# A nanobody against Fibrobacter phosphoglycolate phosphatase

The target is phosphoglycolate phosphatase from Fibrobacter.

Target sequence: MNSKADIQALVAQKDLFIFDLDGTLFNTLGDLAPAVNFAMRKFGLKEHDNETVRSFIGNGSMNLIRRAVSNALGLGWPKLESMTIGDIDIAQVHQVYSQFYWENCTAHTVPYEGVVEFIERLRSQAKRVAMVTNKPVKPSEIILQKFNLLKHFDAYLCGDTSPERKPSPAGIQAILKQLGTDPKKALMIGDDTPDVMASKNAGIDCVALLEGFGKPENLLPLEPPYTIGHIKDFPY

Starting nanobody, numbered sequentially along the chain: QVQLVETGGGLVQPGGSLRLSCTASGFSFSIFPMTWYRQAPGKQRELVAVIGASGIVSNYTDSVRGRFTISRDNTKNMVYLQMNSLKPEDTAVYYCNVRSLSSWGQGTQVTVSS

The two are predicted to dock like this:
């Protein structure tokens, strides 16, 4: 892991900070798991414990549901485009999940330690703040607004508003273009392999968070240029 | 190129209503929060209302809360400001924008006078 001095020097060089949401800004598992399991019950499928649901997060809500359904049926890891697994229509399960999650996504969700303070400091230093997440826009905005963070974001691309999800660089590239930011002045901050890959594909630096939802054994082989534990480890 | 066109201003008596519209083009409207600002004569431009990309209202300045309503239609690239119970203090040129972009429209004049 990089030292605090290394990270302080990095932050000083950057003008734009791009965050993931799940596992980076917010611990969302306490609301994602009940929503997944509500949908499982509605379709007569077995429920998952929280750690199992955590392993499904990161590639958008359709893939969250594909993974949950496939696992409940005792099948392997699903193809990302599957619209039917077994006899289960994925779009129908996703609709039930999404309705519940939109109404319940702030019951247990909290920002990670240091997130509010770090974003407020970035804004006080006239740094730009953006988000690129595979999470849909509606729950993302609801969560950001609950903690009064929405006002700090200059732009964001979400799973249903971006032309392509991470690991594609498209969301990062769109943010850079719209904000007129030199790629050398941008920093991606995320906790999972889509974040590291999207930043490499876009040609920007990345700080990988080792204590989010992603597993270090999957992150470290990608050789992220910087690693820290989590947001609280950014120097104030 | 970014273009922001504000319409719907005018002269109205105290207690009246106006609906402002803003048409946006030249950027990916649906991924940005949108803000209405206003600038009264001799004063600095101030924030009036903020709406998130999906339509979640983020903020109203205190002097308009309960009287003004911000909304948006992403299918038309439009943002609106419904202004009710207008007061002389609301007299200003009103602008819409994205906070991080430096382009501004001409604005639309709202004048509240008896």
């Amino acid at each position: 892991m990089n030292s605090k001095a290394d990270i302080q020097a990095l932050v000083a060089q950057k003008d734009l900070f791009i965050f993931d949401l799940d596992g980076t800004l917010f611990n969302t598992l306490g609301d994602l798991a009940p929503a997944v399991n509500f949908a499982m019950r509605k379709f007569g499928l077995k429920e998952h414990d929280n750690e199992t649901v955590r392993s499904f997060i990161g590639n958008g809500s359709m893939n969250l549901i594909r993974r949950a359904v496939s696992n409940a049926l005792g099948l392997g890891w699903p193809k990302l485009e599957s619209m039917t697994i077994g006899d289960i229509d994925i779009a129908q399960v996703h609709q039930v999940y999404s309705q519940f999650y939109w109404e319940n996504c702030t019951a247990h969700t909290v920002p990670y330690e240091g997130v509010v303070e770090f974003i407020e400091r970035l804004r006080s230093q006239a740094k730009r703040v953006a988000m690129v997440t595979n999470k849909p826009v509606k729950p993302s905005e609801i969560i950001l607004q609950k903690f009064n963070l929405l006002k700090h974001f200059d732009a964001y691309l979400c799973g249903d508003t971006s032309p392509e999800r991470k690991p594609s660089p498209a969301g990062i590239q769109a943010i850079l273009k719209q904000l007129g930011t030199d790629p050398k002045k941008a920093l991606m901050i995320g906790d999972d392999t889509p974040d590291v890959m999207a930043s490499k594909n876009a040609g920007i630096d990345c700080v990988a968070l080792l204590e989010g939802f992603g597993k270090p054994e999957n992150l470290l082989p990608l050789e992220p240029p910087y690693t820290i534990g989590h947001i609280k480890d950014f120097p104030y | 190129q970014v273009q922001l066109v504000e319409t719907g201003g005018g002269l109205v008596q105290p207690g009246g209503s106006l609906r402002l519209s803003c048409t946006a083009s030249g950027f990916s409207f649906s991924i940005f929060p949108m803000t209405w600002y206003r600038q009264a004569p001799g004063k600095q431009r101030e924030l009036v209302a903020v709406i998130g990309a999906s339509g979640i209202v983020s903020n109203y300045t205190d002097s308009v809360r309960g009287r003004f309503t911000i909304s948006r239609d992403n299918t038309k690239n439009m943002v609106y400001l419904q202004m009710n119970s207008l007061k002389p203090e609301d007299t200003a040129v009103y602008y819409c924008n994205v906070r991080s972009l430096s382009s501004w429209g001409q604005g639309t004049q709202v004048t509240v006078s008896s």

Structures and outcomes alike are computed, so each verdict reflects a modelled interface and not a measurement.

## CDR contacts from Gln145 to Tyr156 of the target

The first variant, Pro33→Phe/Ser58→Arg, is a large predicted loss against the starting design, which remains the parent (the best design so far). In the parent, Pro33 of CDR1 rests against target Tyr156, while Ser58 of CDR2 hydrogen-bonds to target Gln145 and touches Leu150. The variant cannot be placed reliably on the target. Either bulky replacement might crowd this surface.

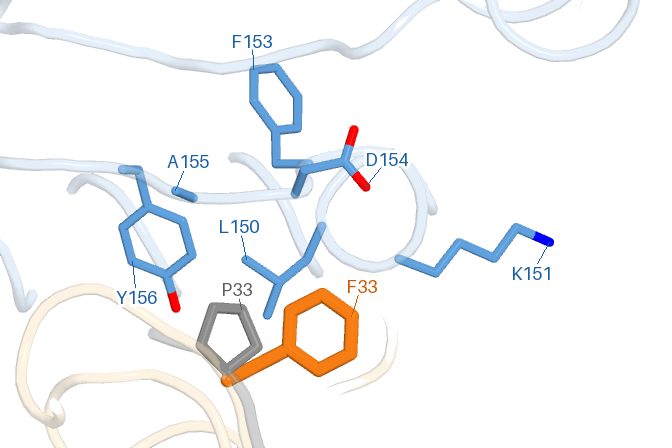
Pro33→Phe is shown near target Leu150 and Tyr156, with the old side chain gray, the new one orange and target residues blue. The close-ups each come from a single predicted structure, whose polar contacts are dashed; the discussion ignores those that don't recur across predictions.

Ser58→Trp/Leu101→Ala also brings a large predicted loss. Leu101 of CDR3 only grazes target Gln178, so suspicion falls on the indole replacing the small, hydrogen-bonding Ser58. With no dependable model of the complex, that remains an inference.

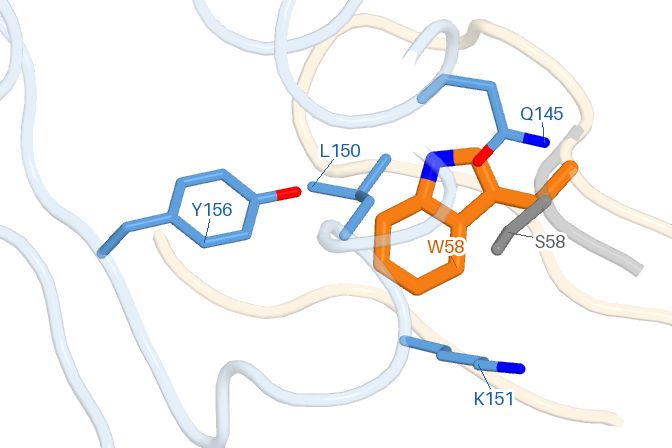
Ser58→Trp is shown beside target Gln145 and Leu150.

In CDR3, Arg99→Glu/Ser100→Ala gives a predicted loss. Arg99 forms a salt bridge with target Asp154 and hydrogen-bonds to the target backbone at Lys151, His152 and Phe153. Glu99 holds no lasting contact, plausibly because Asp154 repels it. Ala100 gives up serine's hydrogen bond to Asp154 but still lies against it.

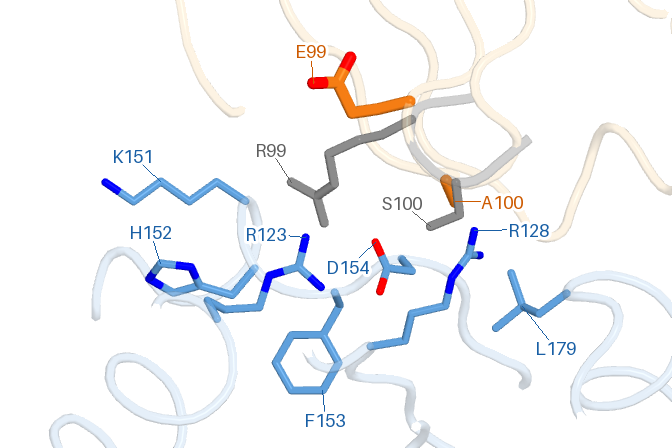
Arg99→Glu/Ser100→Ala is shown with target Arg128, His152 and Asp154.

A large predicted loss follows Ser54→Asp/Arg99→Asp, and no clear binding mode emerges. In the parent, Ser54 of CDR2 hydrogen-bonds to target Glu141, and Arg99 pairs with target Asp154. Each edit would bring a carboxylate near another, so repulsion at either site could be responsible.

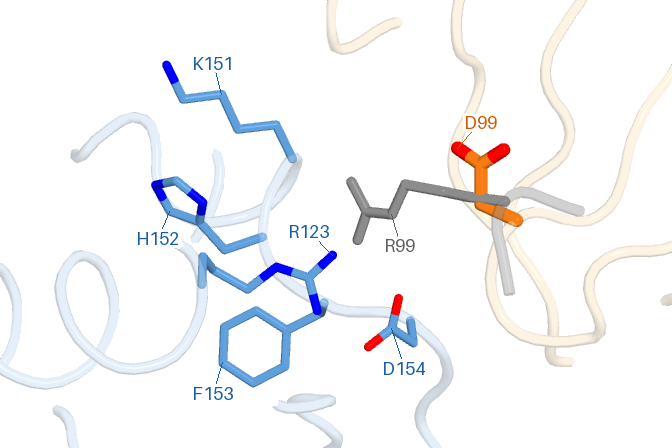
Arg99→Asp is shown near target His152 and Asp154, with the variant laid onto the parent's pose.

Val98→Trp, alone in CDR3, is a predicted loss. Both side chains merely brush target Asp154, so the contacts do not explain the result.

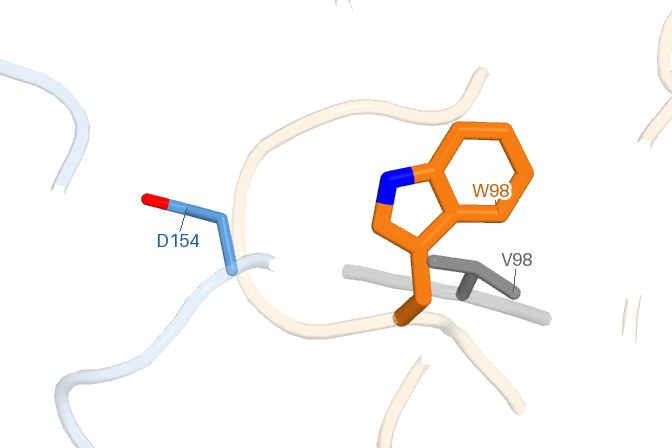
Val98→Trp is shown with target Asp154.

The CDR2 pair Val57→Ile/Ser58→Thr yields a predicted loss. Ile57 reaches target Glu141, Ile142, Gln145 and Leu150, where valine hardly made contact. However, Thr58 lacks serine's hydrogen bonds to Gln145, and binder Ile56 leaves Glu141 and Gln145. The new packing apparently fails to repay these costs.

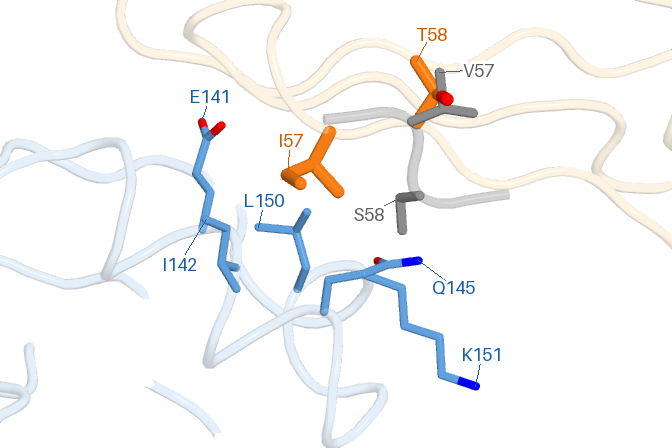
Val57→Ile/Ser58→Thr is shown with target Glu141, Ile142, Gln145 and Leu150.

Ser100→Ala by itself is a predicted gain and becomes the parent. Alanine loses the hydroxyl's bond to target Asp154, yet keeps the packing there and a backbone hydrogen bond to target Arg128. In CDR1, Ser28 and Ile31 pick up contacts with target Gln178, which may account for the benefit. The result points to Arg99→Glu as the harmful half of the earlier pair.

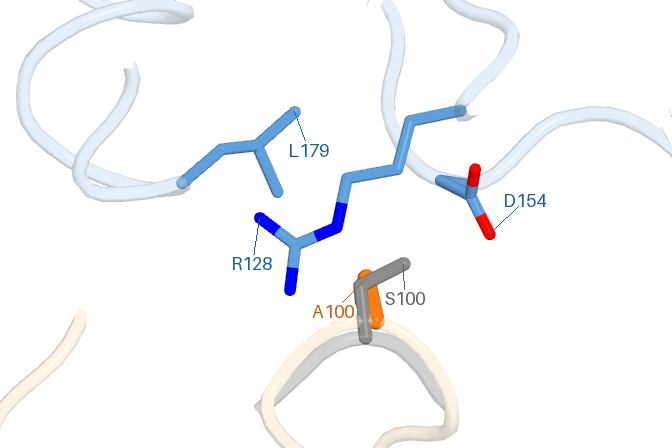
Ser100→Ala is shown beside target Arg128 and Asp154.

## Around target Glu141 and Leu150

Pro33→Gln/Gly52→Ser produces a predicted gain, and both edits are carried forward. Gln33 keeps proline's contact with target Tyr156, leans on Leu150 and hydrogen-bonds to the backbone of Leu150 and Phe153, which proline's ring cannot do. In CDR2, Ser52 offers target Glu141 a hydroxyl where glycine had no side chain. Binder Val57 also takes over from Ile56 against target Glu141 and Gln145. Both edits add polar contacts, and neither can be credited alone.

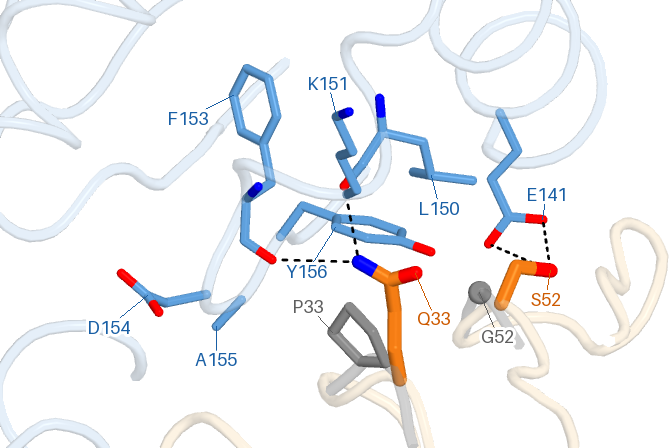
Pro33→Gln/Gly52→Ser is shown with target Glu141, Leu150, Phe153 and Tyr156.

With Val57→Asn/Ala100→Glu comes a large predicted loss, and the binder's placement becomes uncertain. Asparagine puts a polar amide where valine lay against target Glu141, Gln145 and Leu150, while glutamate would bring negative charge beside target Asp154. Either could be unfavorable.

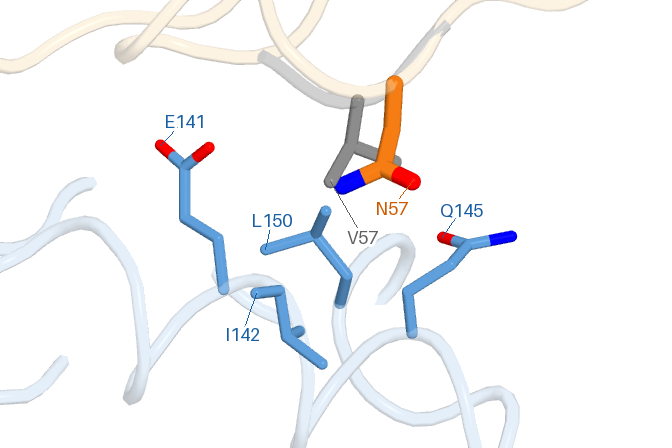
Val57→Asn is shown near target Glu141, Gln145 and Leu150.

Ser52→Asn causes a large predicted loss on its own. Serine both touches and hydrogen-bonds to target Glu141, whereas the variant has no trustworthy docked structure. Asparagine can also donate hydrogen bonds, so its size or geometry is the likelier problem.

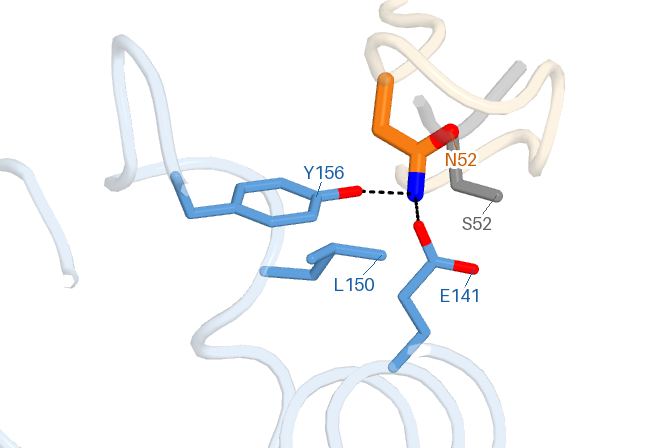
Ser52→Asn is shown with target Glu141, Leu150 and Tyr156.

Ser28→Leu/Ala53→Val/Val57→Ile delivers a predicted gain and is the new parent. Leu28 loses serine's side-chain hydrogen bond to target Gln178 but retains the backbone bond and packing. Val53 preserves backbone hydrogen bonds to target Glu141 and Tyr156, and Ile57 meets the same target residues as valine did. Larger nonpolar groups may fill the existing contacts better, though no single edit is isolated. Elsewhere, hydrogen bonds from binder Asn59 to target Gln145 and from binder Arg99 to the backbone of target Lys151 disappear.

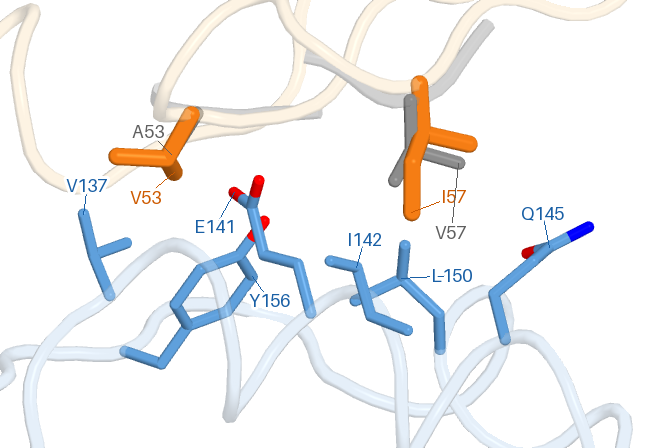
Ala53→Val and Val57→Ile are shown with target Glu141, Gln145, Leu150 and Tyr156.

Ile57→Gly results in a predicted loss. Glycine loses target Leu150 and scarcely reaches Glu141 and Gln145, which suggests that this helical surface rewards a side chain able to cover it.

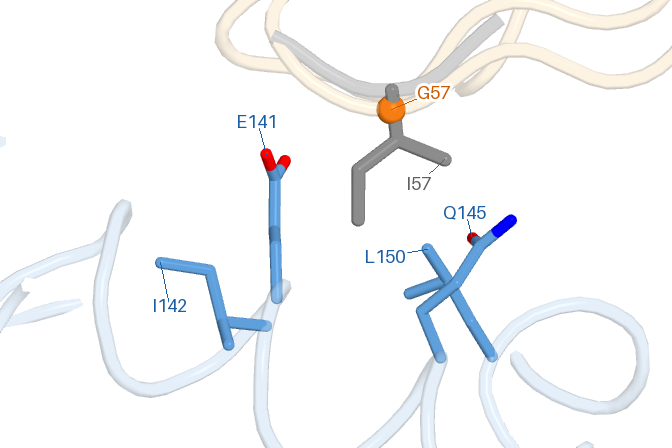
Ile57→Gly is shown beside target Glu141, Gln145 and Leu150.

Next door, Ile56→Val leaves the prediction essentially unchanged, and the parent keeps isoleucine. Ile56 now lies against target Trp102, Lys138 and Ile142, of which valine retains only Lys138. The lost contacts may matter little, or may be offset as binder Arg99 regains its bond to the backbone of target Lys151.

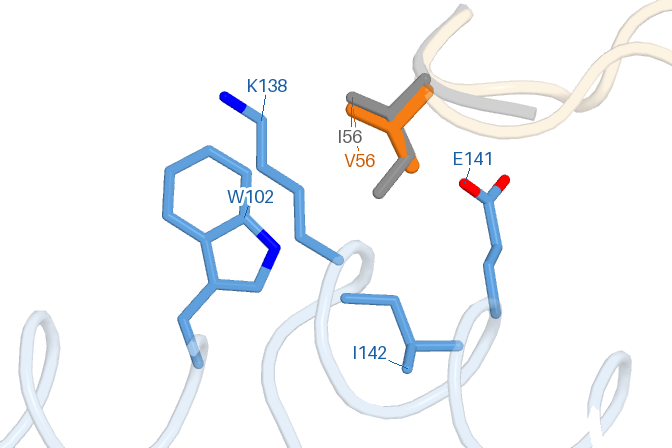
Ile56→Val is shown with target Trp102, Lys138 and Ile142.

## From the target's carboxylates to its Gln178 helix

For Ser52→Met/Ile56→Tyr/Ala100→Glu, the predicted loss is large, with no convincing arrangement of the complex. Methionine removes the hydroxyl that bonds to target Glu141, tyrosine adds bulk near target Trp102 and Lys138, and glutamate would face target Asp154. Both variants containing Glu100 fare badly, but neither tests it alone.

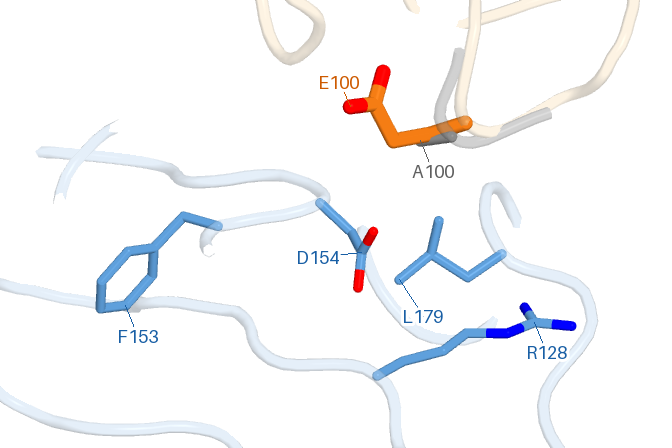
Ala100→Glu is shown near target Arg128 and Asp154.

In CDR1, Leu28→Phe/Phe32→Ile registers a large predicted loss. Phe28 stays on target Gln178 and adds Ala174 and Lys177. Ile32 keeps target Ala155 and Gln178 but no longer reaches Leu179. Losing the aromatic ring at position 32 is a plausible cause, although a poor fit of Phe28 cannot be excluded.

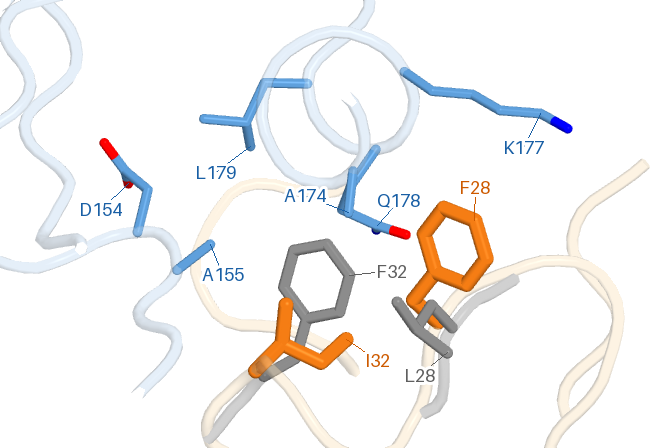
Leu28→Phe/Phe32→Ile is shown with target Ala155, Ala174, Lys177, Gln178 and Leu179.

## The whole interface

The best design carries Ser28→Leu/Pro33→Gln/Gly52→Ser/Ala53→Val/Val57→Ile/Ser100→Ala. It is a large predicted gain over the start, and its interface is modelled with confidence.

Final sequence: QVQLVETGGGLVQPGGSLRLSCTASGFLFSIFQMTWYRQAPGKQRELVAVISVSGIISNYTDSVRGRFTISRDNTKNMVYLQMNSLKPEDTAVYYCNVRALSSWGQGTQVTVSS

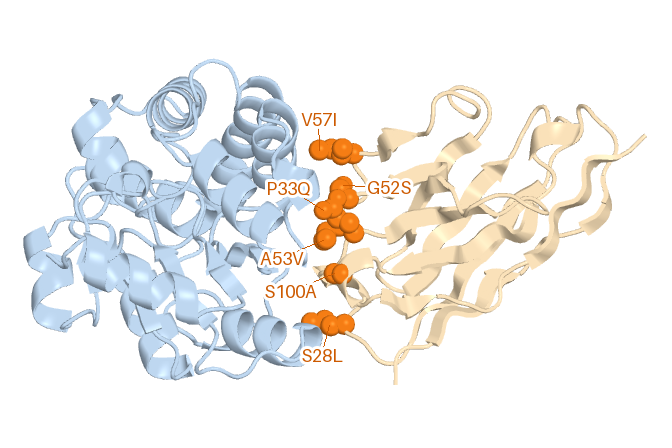
The final complex is shown with the target pale blue, the binder pale orange and the side chains that differ from the start as orange spheres.

The predictions favor compact hydrogen-bonding groups around target Glu141, supplied by binder Ser52, Ser54 and the backbone of Val53. Beside them, position 57 benefits from a branched nonpolar side chain against target Gln145 and Leu150, while position 56 accepts isoleucine or valine.

In CDR1, the favored design uses Gln33 to bond to the target backbone and Ile31 to pair backbone to backbone with target Tyr156. Binder Leu28 and the aromatic Phe32 cover target Gln178. In CDR3, alanine is preferred to serine at position 100, beside target Asp154.

The predictions disfavor asparagine at binder position 52, glycine at 57 and tryptophan at 98. On the weaker evidence of combined edits, they also argue against replacing Ser58 or Phe32, and against acidic side chains at 54, 99 or 100, where the target already presents carboxylates of its own.